# A helical minibinder against ribosomal protein uS7

A phenylalanine on a helix of the small ribosomal subunit protein uS7 marks this binding site, with a tyrosine beside it, a tryptophan in a nearby loop and charged residues around the rim.

Target sequence: MSGQGTGFSLGEGVEVRPDKIRLFGKWSWVGVEVRDPSLKRYINLKPVWLPHTGGRHEKRRFGKAEVPIVERLMNKLMRPGRNGGKKHLAYNIVKTAFDIIYFETGENPIQVLVKAIENSAPREDTTKITYGGITYRVSVDVAPQRRVDQALKFIADGARQCAFNNPKPIEECLAEELILAARGDPRSYAIRQKEEIERIALSSR

Starting binder: DDEDEMEDEFSEEDMRDMIVRASAYIYRLAQRLKNGKLSKEQAERILRKIERAAKLIVRLARKIIRRQ

Predicted structure:
Amino acid sequence: MSGQGTGFSLGEGVEVRPDKIRLFGKWSWVGVEVRDPSLKRYINLKPVWLPHTGGRHEKRRFGKAEVPIVERLMNKLMRPGRNGGKKHLAYNIVKTAFDIIYFETGENPIQVLVKAIENSAPREDTTKITYGGITYRVSVDVAPQRRVDQALKFIADGARQCAFNNPKPIEECLAEELILAARGDPRSYAIRQKEEIERIALSSR
Amino acid sequence: DDEDEMEDEFSEEDMRDMIVRASAYIYRLAQRLKNGKLSKEQAERILRKIERAAKLIVRLARKIIRRQ
């Protein structure tokens, strides 16, 4: 980064500073915090205008941690086979849900999403171990990448369940799910799923 | 109020779009209030959502007028 060498010409190309990049043209990435240090590396908040990673043909292989967090939410809203090619639908759902979050809370929807993920991400789960033909349930810590992935799955599942056979559109359901989860409210499907998993893990210790 | 600081960064085009979108949201909420069989608690929640969105519209409209 340098301003040197730009003296005479006003022909410096337009550079978009990271603090000027706004999701959907509206939501600033500046000041968005991840409270849980263990999740910070796995919630990608690198500023982008649009949640798509752009052309995927050149960067087809990147980890989930490199995918913008909002794109990961969009991907969870899409179901294989039924929504394949419905990326514009998932985009509009998230875009509109973020507007609704702002209308109802006055908060930055990106920050609300981060809080919802942190609150919905189980820290412990169970796994099955077989020894001597007997299956045991034992508690295990959940890796941070899987914690984020599970939280996004629960949020998307909660929004879909809310919208099923309901005149409330899915974007309102998603906004409500995110707001409730960000507050840790057990009315959130995602919060209930997280609490149930952790309850079972505690009893299996 | 932190809401005012975020709104100061919106362009006029963004504020006009937000007014349109908030108005559409209020319309859908009002329709549900009019046509739905809602408990007292459910109706109160919808009314509070309408109030918040309407206050936002007023704030955005005032900011646009001040920039004229």

The binder has three helices. Its second and third meet target Phe103, while its first lies along target Tyr102 and the loop carrying Arg22, Lys26 and Trp27. All structures and changes in binding here are computed, not measured at the bench.

## Trial 1: Glu9Asp

Binder Glu9, in the first helix, rests against target Arg22 and forms a salt bridge with it. Shortening it to aspartate leaves predicted affinity about the same, so the starting design remains the running best. Asp9 makes only a backbone hydrogen bond to the arginine, suggesting that the bridge contributes little.

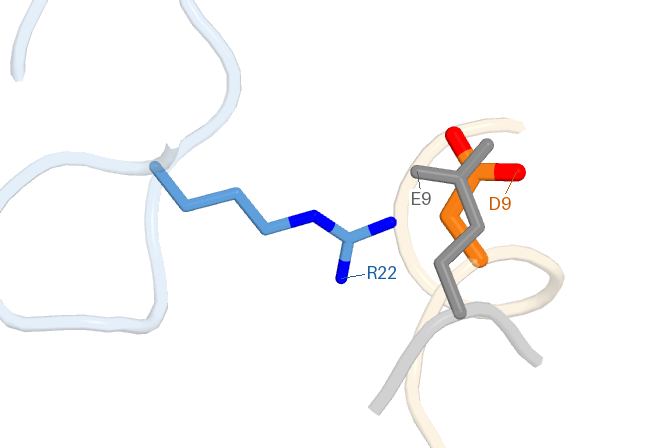
Glu9Asp beside target Arg22, with the old side chain in gray, the new one in orange and the target in blue. Each close-up shows one of several predicted models, with close polar atoms joined by dashes; some don't hold up in repeat predictions, and the text doesn't count them.

## Trial 2: Leu56Met

In the third helix, binder Leu56 lies against target Tyr102 and Phe103. With methionine here, predicted affinity increases, and the mutation is carried forward. Met56 touches the same rings, so the contacts alone do not explain the gain.

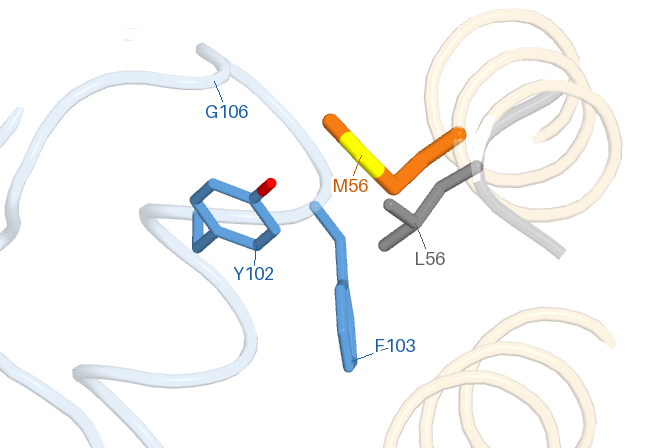
Leu56Met with target Tyr102, Phe103 and Gly106.

## Trial 3: Asp14Tyr

Binder Asp14, in the second helix, forms a salt bridge with target Arg22 in the running best. Predicted affinity decreases sharply with tyrosine, and the aspartate stays. Tyr14 leans on target Gly25 and Lys26, while binder Glu9 takes up a bridge to the arginine. Losing an acid or adding bulk probably suits this basic loop poorly.

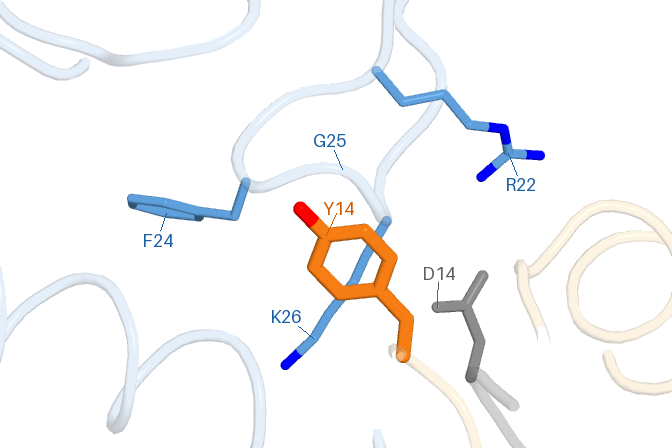
Asp14Tyr with target Arg22, Phe24, Gly25 and Lys26.

## Trial 4: Glu3Ala and Met56Val

Binder Glu3, early in the first helix, touches target Gly106, and binder Met56 sits on target Tyr102 and Phe103. Together the mutations increase predicted affinity, and both join the running best. Ala3 and Val56 keep those partners, although binder Phe10 loses touch with target Tyr102. Compact nonpolar side chains may fit this edge better, but neither mutation can be credited alone.

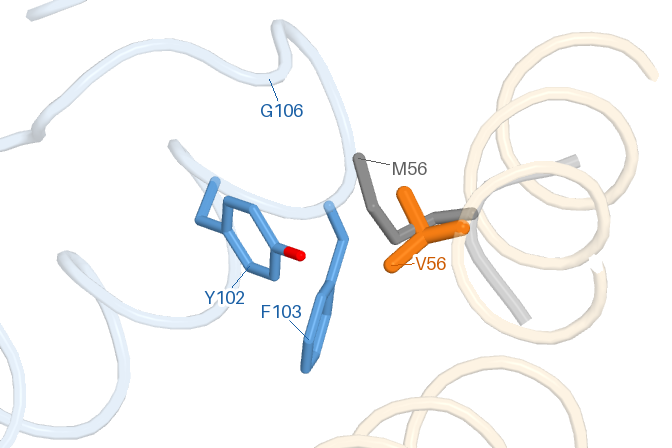
Met56Val with target Tyr102, Phe103 and Gly106.

## Trial 5: Glu9Arg and Arg32Tyr

Binder Glu9 now has a backbone hydrogen bond to target Arg22, while Arg32, in the binder's second helix, forms a salt bridge with target Glu172. Predicted affinity hardly moves, and neither mutation is kept. Arg9 retains the backbone bond, and Tyr32 lies against the target glutamate and hydrogen bonds to it, perhaps making up for the lost charge pair.

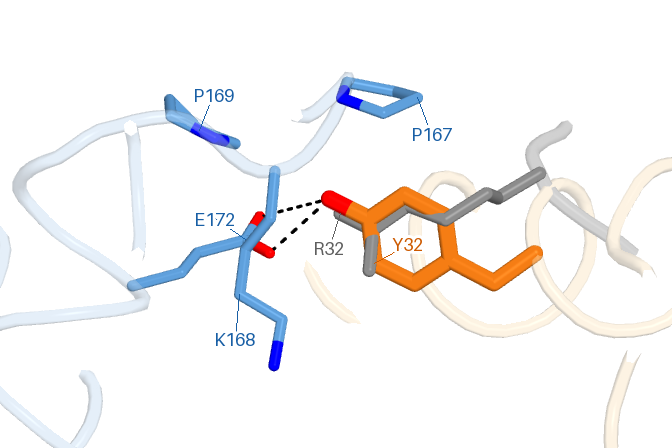
Arg32Tyr with target Pro167, Lys168, Pro169 and Glu172.

## Trial 6: Ala3Glu and Asp17Glu

Binder Ala3 touches target Gly106, and Asp17, in the binder's second helix, forms a salt bridge with target Lys26. Making both glutamate decreases predicted affinity, so the running best stands. Glu3 still meets the glycine, but Glu17 only grazes the lysine. Either the restored charge at position 3 or the broken bridge could be responsible.

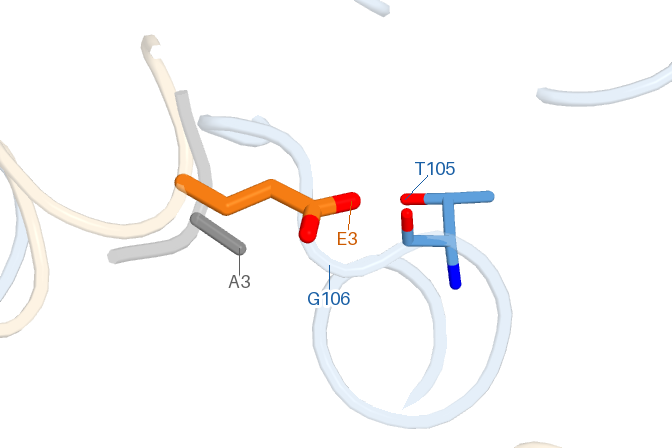
Ala3Glu with target Thr105 and Gly106.

## Trial 7: Lys49Tyr

Binder Lys49, in the third helix, lies against target Glu104, close to the like charge of target Lys168. Predicted affinity is essentially unchanged with tyrosine, and the lysine stays. Tyr49 keeps the glutamate contact, removes the charge and hydrogen bonds to target Glu176. Those contacts look attractive and do not explain the lack of gain.

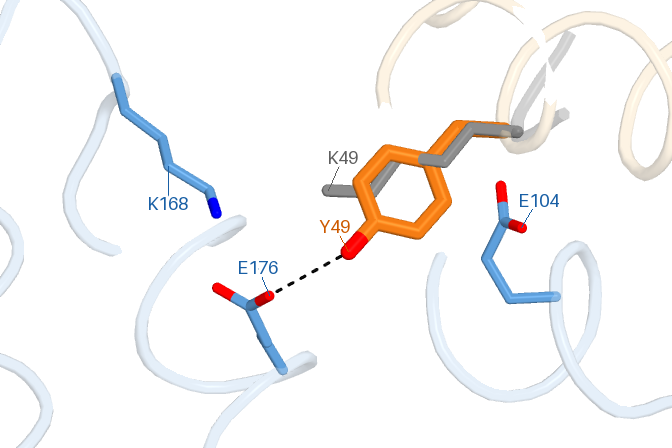
Lys49Tyr with target Glu104, Lys168 and Glu176.

## Trial 8: Leu29Phe

Binder Leu29, in the second helix, just brushes target Glu172. Phenylalanine brings a large decrease in predicted affinity and is dropped. The ring makes equally little contact, and the shifts elsewhere offer no clear explanation. It may disturb how the binder's own helices fit together, but that is conjecture.

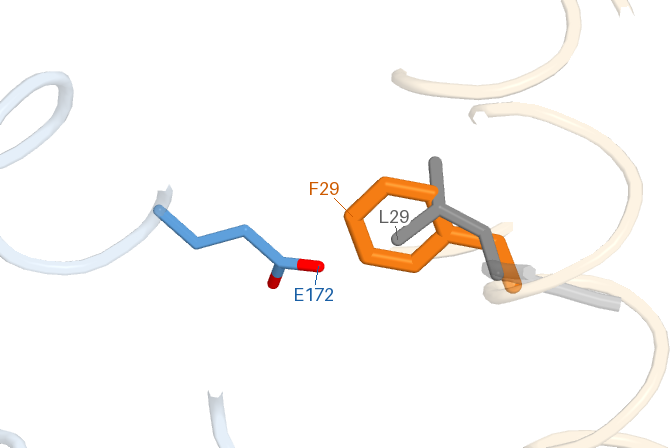
Leu29Phe with target Glu172.

## Trial 9: Glu7Leu and Glu9Ile

In the first helix, binder Glu7 rests on target Tyr102 and hydrogen bonds to it, while binder Glu9 has its backbone bond to target Arg22. Predicted affinity decreases when both become hydrophobic, and the glutamates are retained. Leu7 and Ile9 lose those bonds and scarcely reach the target. Since position 9 has tolerated other changes, losing Glu7 is the likelier cause, though isoleucine could contribute.

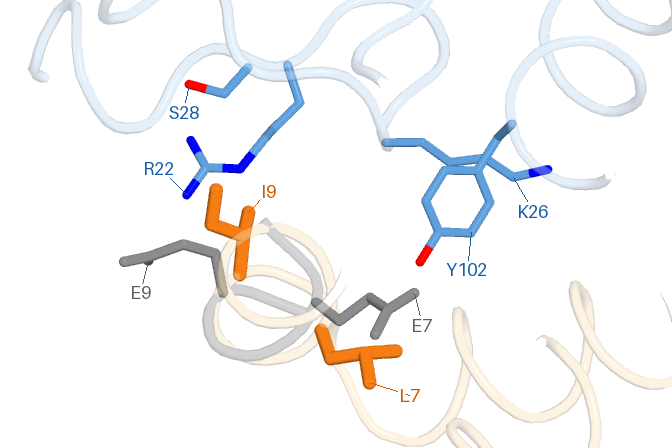
Glu7Leu and Glu9Ile with target Arg22, Lys26, Ser28 and Tyr102.

## Trial 10: Met6Ile and Phe10Trp

Binder Met6, in the first helix, contacts target Trp27, Tyr102, Glu107 and Asn108. Phe10, in the binder loop that follows, rests on target Trp27. Predicted affinity increases, making this variant the running best.

Ile6 keeps the methionine's partners except target Glu107. Trp10 spans target Lys26, Trp27 and Tyr102 and hydrogen bonds to the lysine's backbone, while binder Ala3 gains a backbone bond to the tyrosine. Binder Met18 and Val56 both lose contact with that tyrosine. An indole offers a broader face than a phenyl ring and adds an NH donor, which plausibly helps, although its effect is not separated from that of Ile6.

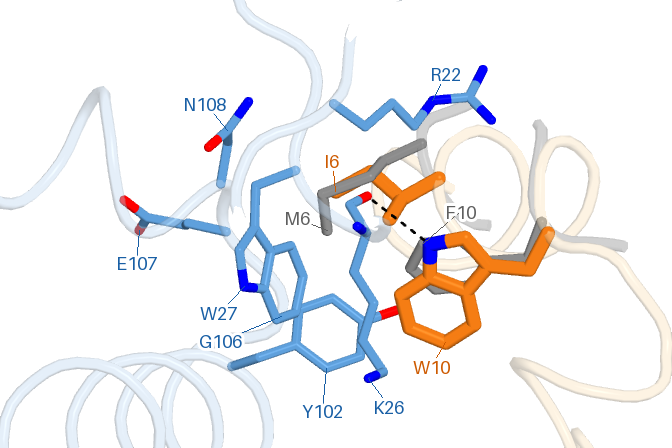
Met6Ile and Phe10Trp with target residues including Lys26, Trp27, Tyr102 and Asn108.

## Trial 11: Ala22Lys and Lys49Arg

Binder Ala22, in the second helix, sits against target Phe103, and binder Lys49 touches target Glu104. Predicted affinity decreases steeply, and both mutations are discarded. The variant cannot be placed reliably on the target, so its contacts are unknown. Lys49Arg is conservative, which makes the long, charged Lys22, in place of a methyl group against a ring, the stronger suspect.

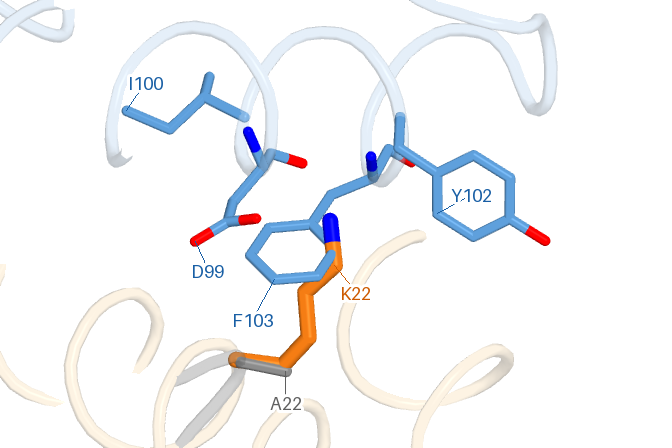
Ala22Lys laid onto the earlier design's pose, with target Asp99, Ile100, Tyr102 and Phe103.

## Trial 12: Ala22Glu and Ala53Ser

Binder Ala22 contacts target Phe103, which Ala53, in the binder's third helix, only skims. The pair greatly decreases predicted affinity, so both alanines stay. Again no trustworthy model of the complex emerges. With either charge at position 22 accompanying a large loss, that spot probably needs something small and nonpolar, although neither trial changes it alone.

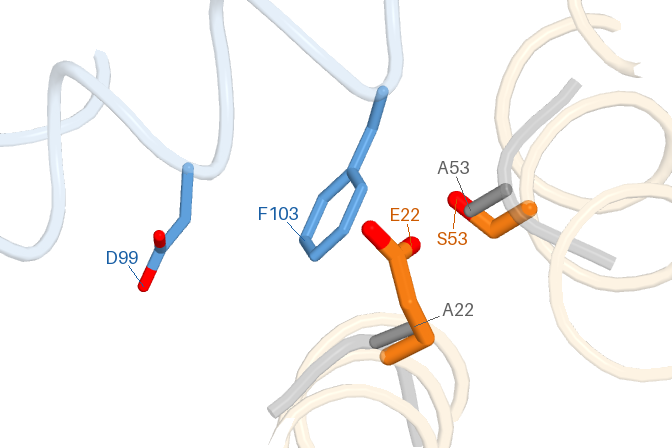
Ala22Glu and Ala53Ser laid onto the earlier design's pose, with target Asp99 and Phe103.

## Trial 13: Asp17Glu

Binder Asp17, the salt-bridge partner of target Lys26, is now lengthened by itself. Predicted affinity holds about level, and the aspartate remains. Glu17 gives up the bridge and lightly touches target Lys95. The bridge therefore seems dispensable, which points to Ala3Glu as the cost in trial 6, though the surrounding design has since changed.

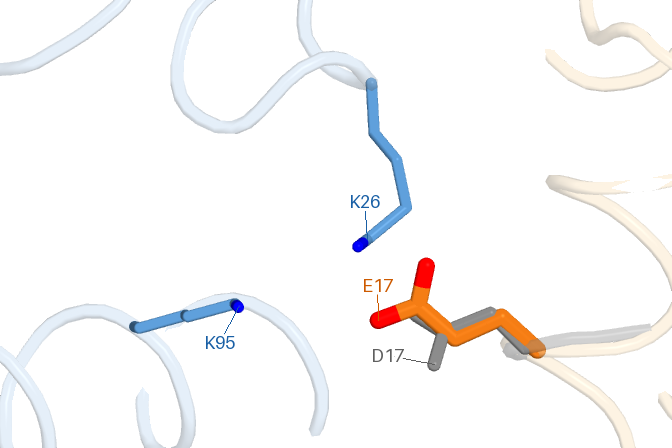
Asp17Glu with target Lys26 and Lys95.

## Trial 14: Tyr25Asp

Binder Tyr25, in the second helix, lies across target Ile100, Phe103 and Glu172 and hydrogen bonds to target Glu104. With aspartate, predicted affinity decreases sharply, and the tyrosine is kept. Asp25 still touches the phenylalanine but puts a negative charge near target Glu104, which also loses its salt bridge to binder Arg52. Lost packing and charge repulsion probably both contribute.

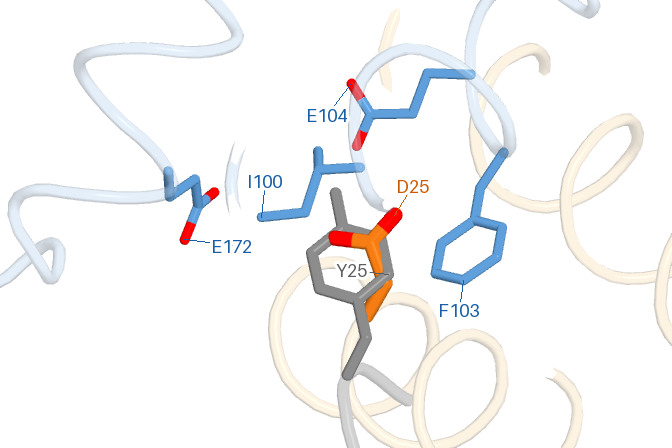
Tyr25Asp with target Ile100, Phe103, Glu104 and Glu172.

## Trial 15: Asp1Ser and Glu9Gln

Asp1, at the binder's N terminus, has no lasting target contact, while binder Glu9 holds target Arg22 through a backbone hydrogen bond and a salt bridge. There is no appreciable change in predicted affinity, and neither mutation is adopted. Ser1 remains free, and Gln9 merely brushes target Arg22 and Ser28, again suggesting that position 9 needs no acid.

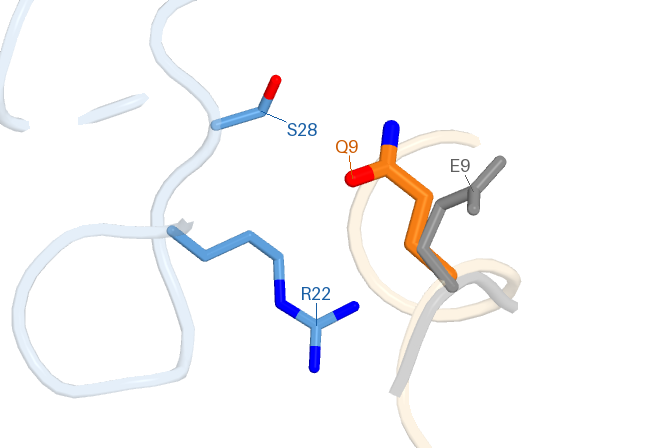
Glu9Gln with target Arg22 and Ser28.

## What this target wants from a binder

The overall best is the design from trial 10. It differs from the start by Glu3Ala, Met6Ile, Phe10Trp and Leu56Val, with a large increase in predicted affinity and a confidently modelled interface.

Final binder: DDADEIEDEWSEEDMRDMIVRASAYIYRLAQRLKNGKLSKEQAERILRKIERAAKVIVRLARKIIRRQ

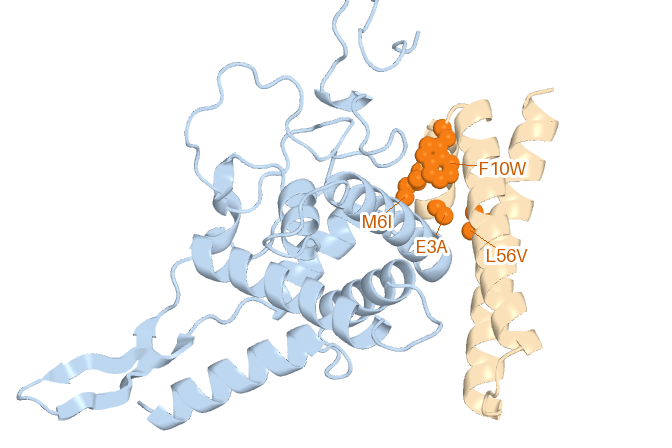
The final complex, with the target in pale blue, the binder in pale orange and side chains that differ from the start as orange spheres.

The predictions favor a close, largely nonpolar fit around target Phe103, supplied by binder Met18, a small Ala22, an aromatic Tyr25 and an aliphatic Val56. Over target Trp27 and Tyr102, they favor binder Ile6 and Trp10 together, with alanine at position 3 and probably a hydrogen-bonding side chain such as glutamate at position 7.

At the rim, binder Arg21, Arg32 and Arg52 pair with target Asp99, Glu172 and Glu104 respectively, although no trial isolates their worth. Binder positions 9, 17, 32 and 49 accept some polar or aromatic substitutions without predicted gain.

The predictions argue against long charged residues at binder position 22, aspartate at 25, aromatic replacements for Asp14 or Leu29, and making positions 7 and 9 both hydrophobic.